Target, a Synergistales CxC5-like cysteine cluster protein associated with a KDZ domain: MQETPCCPRFDPEPWDGKTNEWNEKPFLAATMPVLFHMPFPRLVNRTMTRLWQRAQEYSIAPDMEDFLLLVHDPSPWKSRYYLAVTGVHPDLEKDMVTFSGTFICRVFDGPYNDVPKFMAEADAWLRSIDKTPKEHFFFFTTCPRCARIYGHNYMVDFVRV

Starting minibinder: MFFFDDFDDFYNIYSSYFKAFLDKKFLKKLLDFLKKLMSEEEYDKFIKENRRKIENLDDFKFLFEFFTNVIEAIFEKLEKQ

Backbone model:
């Protein structure tokens, strides 16, 4: 059925405002080009497929209920995708990244074009509670089709402080 | 999982930004650049795979879709260099 969702329904309540203390949390990383932060659909799909397949091949893929993909654009021309995995594998060392520190979450519901606005809102909120926002990593909880089915486009801004 | 299984969703999200400057003339310049990056065989295959879009470039949706395919091919070639 074309209208069957492929992504699990997202519950925002336990995530909004959540503090995550990470200690060398492992991720498998990939980089792809973007045009002024616009991704390209086939490159996104290929990158996602490759990340997932590599995680499976090396037996570090998470269960789907633990799925977490962080997106960070270091420039308008480059995007980095970080797939949370269950461990580090020596044969993947050059593509493995670990994150350590404090990551505070804000949940937003809205169009993808509002990400710059959401980042500014998260920054303002964090500063109001005496936190210094350093980097934003976005988890887009559903694909566009599933977002239409659910009637929500939830995304989670993981902000390193 | 964030992915695009329907080009219509990508179009609806991103196309409006490009309506002011994306036209056939701009697209031709990008295509000429791509042709320099490909072998003749690769280019002919790329054109054949996109024939429907190329034949309908007066429709902005086909224009935008072909534009994204050209840019993706350029990025793939430049990544390997």

The site centers on a largely hydrophobic target loop, L35 to F40, and the following helix, which carries R42, N45 and R46. Nearby lie target Y112, F140, P144, R145 and R148. The binder approaches with its N-terminal loop and helices 1 and 4.

All structures and outcomes here come from computational prediction, not laboratory measurement. Each variant mutates the reference, the best binder so far.

Problem. Could you tell me whether E76Q improves affinity?

Solution. No, predicted affinity drops. In helix 4, E76 forms a salt bridge with target R46, which neutral glutamine only grazes. Losing the charge pair probably accounts for the decline.

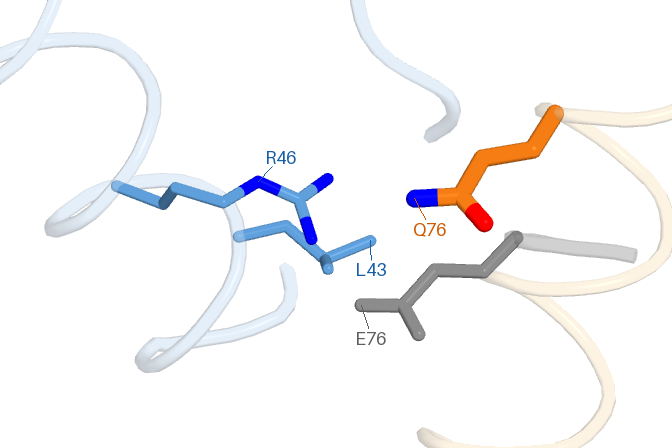
E76Q near target L43 and R46, with the old side chain gray, the new one orange and target residues blue. Dashes in these pictures mark polar contacts in a single prediction; the text counts only contacts that most of the models share.

Problem. Describe the predicted binding consequence of F3Y.

Solution. None. Either ring rests against target N45 from the N-terminal loop, and the added hydroxyl finds no partner. The reference stands.

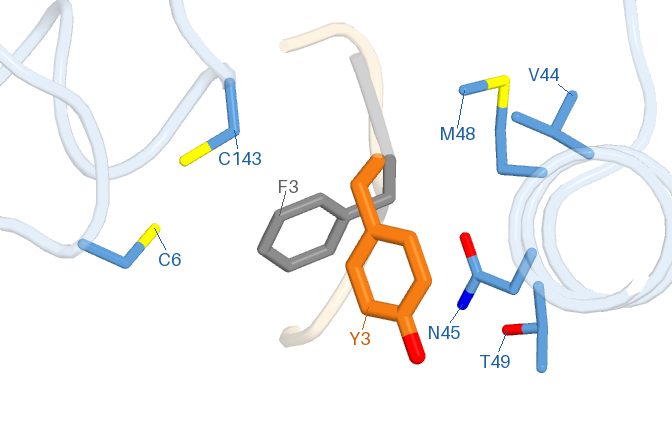
F3Y near target V44, N45 and M48.

Problem. I only have budget for variants that improve binding. Does F3L qualify?

Solution. It doesn't; predicted binding is flat. Leucine keeps the contact with target N45 and adds M48, to no clear benefit. In this reference, position 3 apparently needs no aromatic ring.

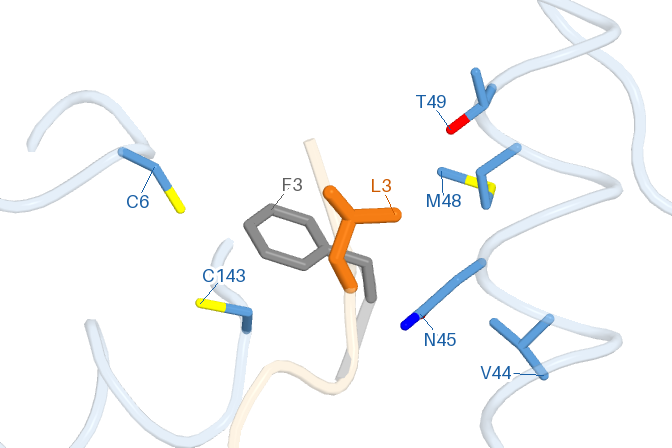
F3L near target N45, M48 and T49.

Problem. True or false: compared with the reference, T68V changes binding very little.

Solution. False; predicted binding improves, and T68V is kept. This helix 4 position shifts from target F40 to P41, which binder E72 now also touches. Replacing a hydroxyl with a methyl preserves the shape and likely suits these nonpolar surroundings.

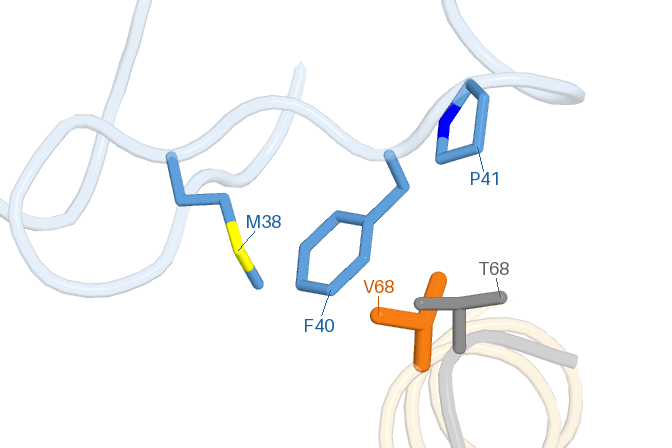
T68V near target M38, F40 and P41.

Problem. Evaluate the effect of F2N with D6N on affinity.

Solution. Predicted affinity increases, and both mutations join the reference. In the N-terminal loop, F2 lies against target Y112, F140 and P144, whereas N2 meets N45. Binder F3 takes over at Y112 and F140 and gains a backbone hydrogen bond to N45. Position 6 goes from no stable contact to brushing target R148. The loop's rearrangement may be what helps, but neither mutation can be credited alone.

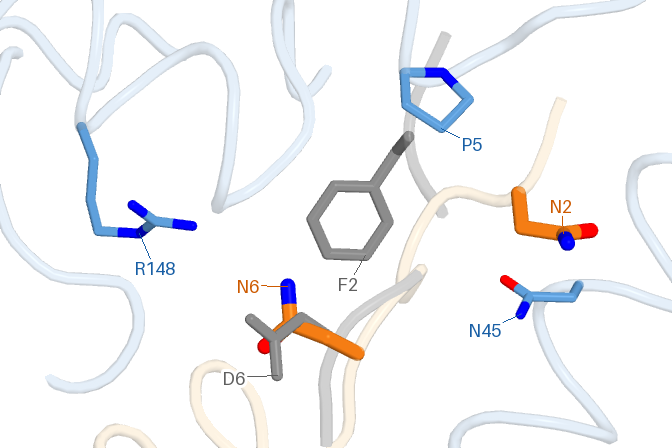
F2N and D6N near target N45 and R148, with the old binder laid onto the new pose.

Problem. How does D9E with I13S look for binding?

Solution. Poor; predicted binding deteriorates. In helix 1, E9 preserves the salt bridge to target R148 and extends to R145. Position 13 keeps target Y112 but loses P144. Small, polar serine may cover this patch less well than isoleucine, although the mutations' effects are not separated.

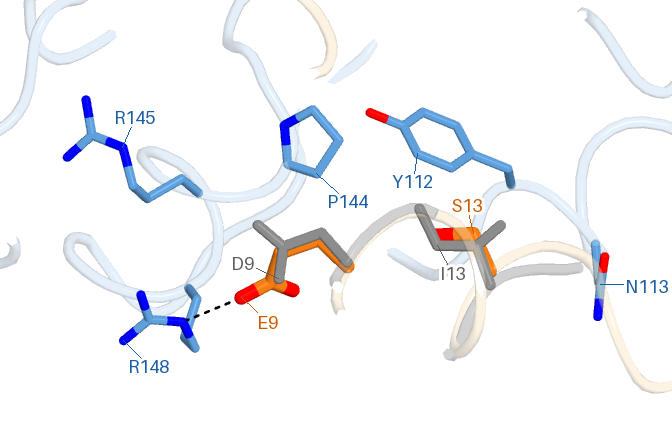
D9E and I13S near target Y112, P144 and R148.

Problem. Would you tell me whether M1H with N6I improves affinity?

Solution. No, predicted affinity drops sharply. The variant cannot be placed reliably on the target. In the reference loop, M1 only skims target T49 and N6 skims R148, so these contacts do not explain so large a loss.

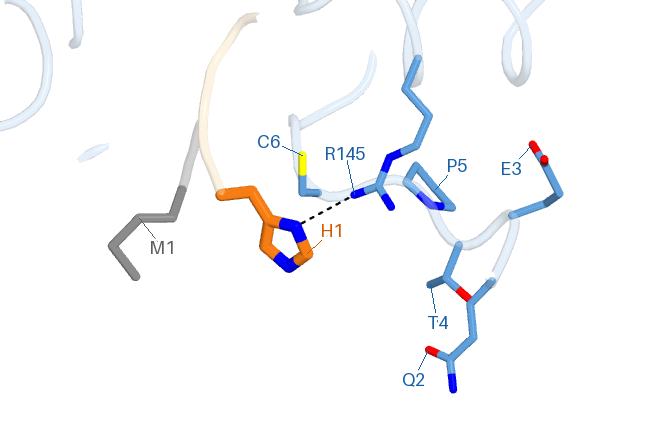
M1H near target E3, T4, P5 and R145.

Problem. Sum up the predicted binding consequence of F75K.

Solution. Collapse. F75, in helix 4, sits against target P33 and F40; with lysine, no dependable binding arrangement emerges. A flexible, charged chain is probably a poor substitute for a ring on this hydrophobic surface, especially near target R46.

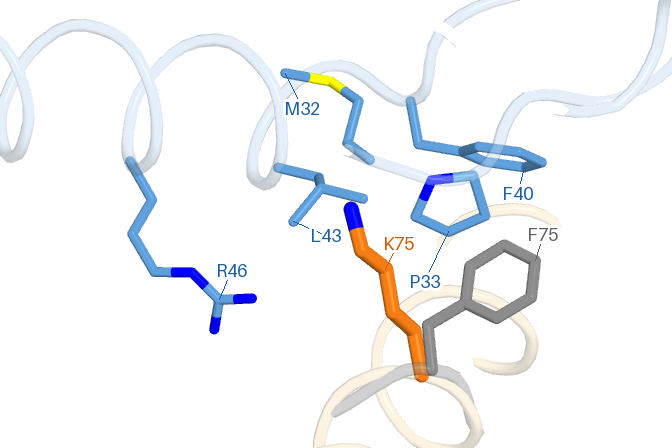
F75K near target P33, F40 and R46, with the variant laid onto the earlier design's pose.

Problem. My budget covers only improved binders. Does V68M qualify?

Solution. It doesn't; predicted binding goes down. Methionine trades target P41 for M38 and F40, while binder E72 loses its contact with P41 and its hydrogen bond to the R42 backbone. Together with T68V, this suggests that position 68 needs compactness as well as hydrophobicity.

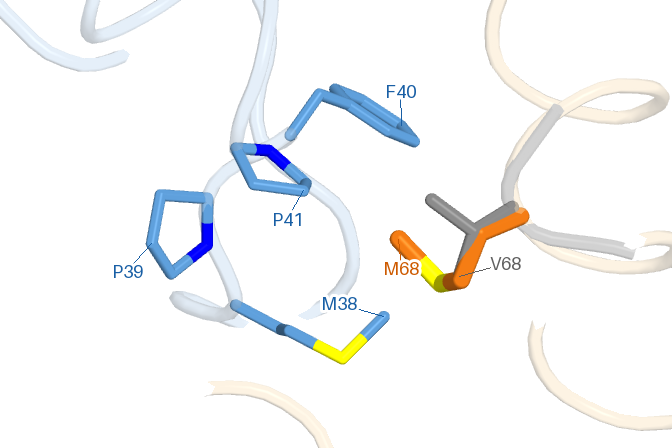
V68M near target M38, F40 and P41.

Problem. True or false: F10L with Y14E changes binding very little.

Solution. False; predicted binding deteriorates severely. Both helix 1 rings cover target M38 and P39, and F10 also meets P41. In the variant the binder shifts, leaving L10 at target P144 and E14 at P41, while binder F3 loses Y112 and F140. The rings probably anchor the helix together, though their separate shares are unknown.

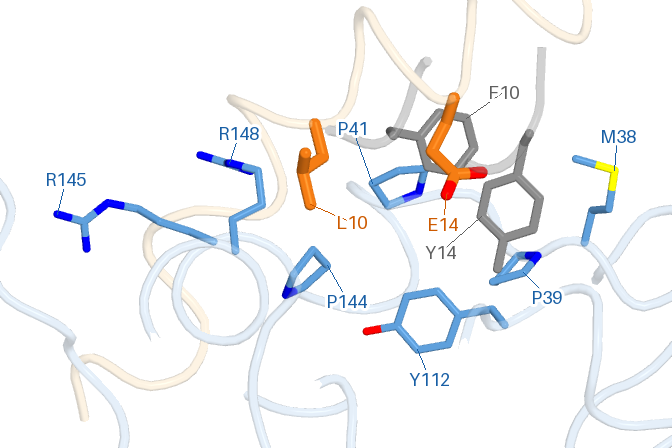
F10L and Y14E near target M38, P39, P41 and P144.

Problem. Evaluate the effect of F3P on affinity.

Solution. Predicted affinity decreases steeply. F3 now nestles among target M48, Y112, F140 and T142 to P144, whereas proline reaches only V44 and M48. Binder positions 3 and 4 both lose their backbone hydrogen bonds to target N45. Proline's short ring, restricted backbone and missing amide hydrogen could all contribute. Tyrosine and leucine, tolerated before the loop rearranged, have none of these limitations.

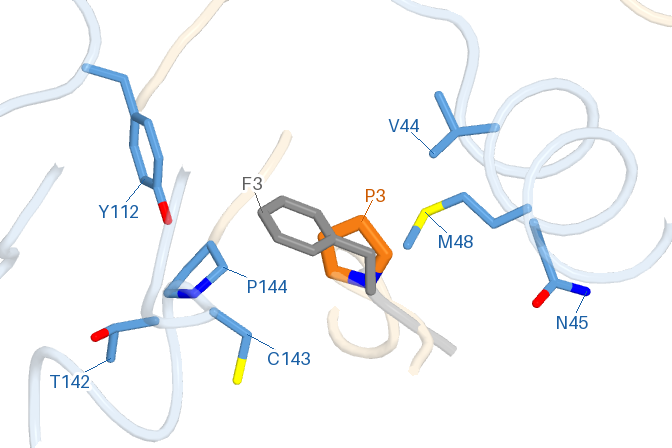
F3P near target V44, N45, M48 and Y112.

Problem. How does Y14A with E72V look for binding?

Solution. Very poor; predicted binding falls heavily. No trustworthy complex emerges. Alanine removes the ring covering target M38 and P39. Valine removes the helix 4 carboxylate that pairs with target R42 and hydrogen-bonds to the backbone of R42 and L43, at the start of their helix. Either loss could be responsible.

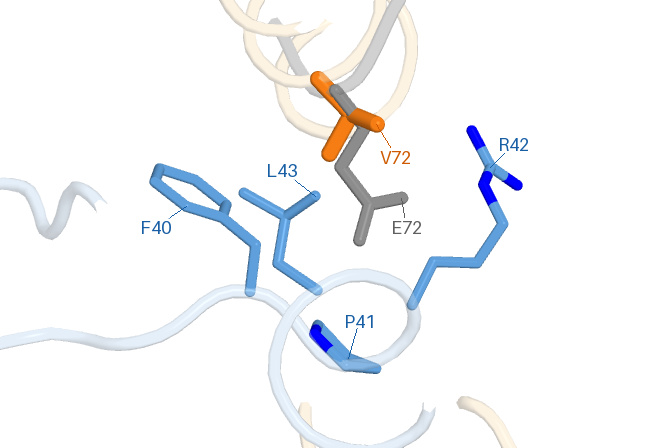
E72V near target F40, P41, R42 and L43.

Problem. I'd be obliged to know whether Y17Q improves affinity.

Solution. Yes, predicted affinity improves, and Y17Q is carried forward. In helix 1, tyrosine touches and hydrogen-bonds to target N113, while the slimmer glutamine makes only glancing contact with L35, F36 and M38. The contacts do not explain the gain.

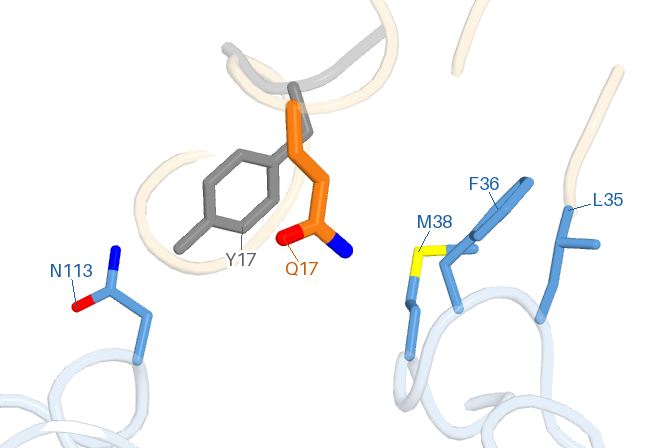
Y17Q near target L35, F36, M38 and N113.

Problem. Give a verdict on the predicted binding consequence of F64E.

Solution. Collapse. F64 leans from helix 4 onto target M38, and the glutamate variant has no reliable placement. Putting a charge against methionine is probably costly, and losing the ring may also disturb the binder's own packing.

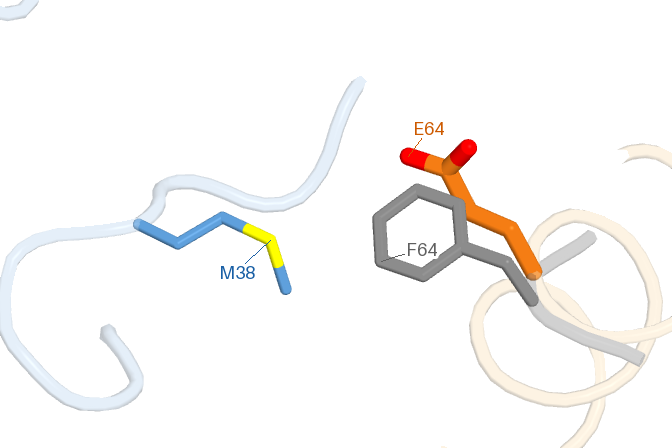
F64E near target M38, with the variant laid onto the earlier design's pose.

Problem. I can fund only variants that improve binding. Does I71M qualify?

Solution. It qualifies; predicted binding goes up, and I71M is kept. Both side chains reach from helix 4 to target F40. Flexible methionine may fit the ring better, but the unchanged partner leaves the reason open.

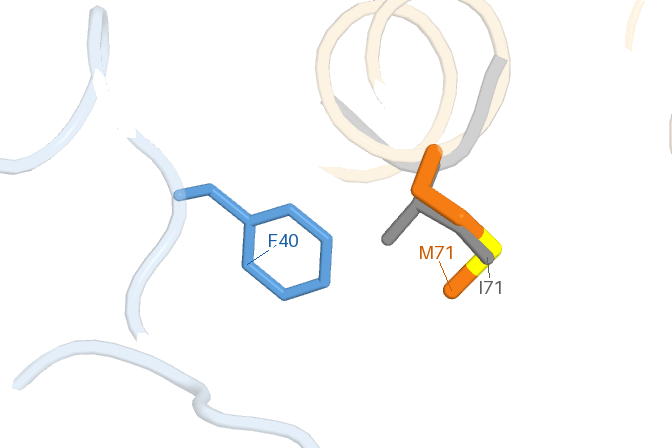
I71M beside target F40.

The best design combines F2N, D6N, Y17Q, T68V and I71M, and is predicted to bind far better than the start, with a confidently modelled interface: MNFFDNFDDFYNIYSSQFKAFLDKKFLKKLLDFLKKLMSEEEYDKFIKENRRKIENLDDFKFLFEFFVNVMEAIFEKLEKQ

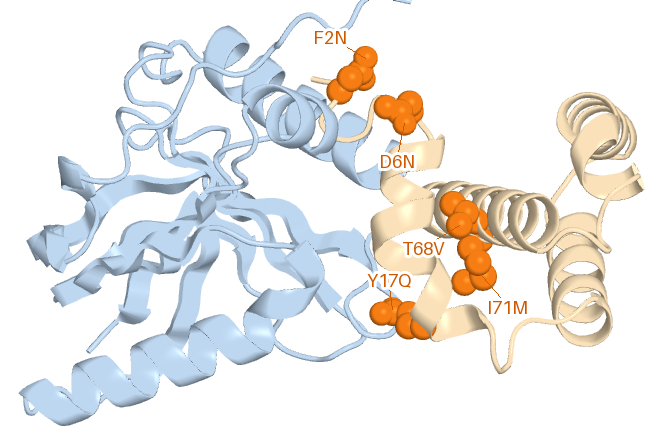
The final complex, with the target pale blue, the binder pale orange and the mutated side chains as orange spheres.

For this target, the predictions favor hydrophobic cover from P33 to P41: aromatic rings at binder positions 10, 14, 64 and 75, compact valine at 68 and methionine at 71. Binder F3 and I13 cover target Y112 and P144, while the backbone at positions 3 and 4 hydrogen-bonds to target N45. Acidic residues meet the target's arginines, with D5 at R145, D9 at R148, E72 at R42, and E76 and E79 at R46. Glutamine is preferred to tyrosine at 17, and asparagines at 2 and 6 help as a pair.

The predictions argue against charge at binder 64 or 75, proline at 3, a long side chain at 68 and neutralizing 76. Evidence for keeping positions 9, 10, 13, 14 and 72 is less direct, since each changes only alongside another mutation.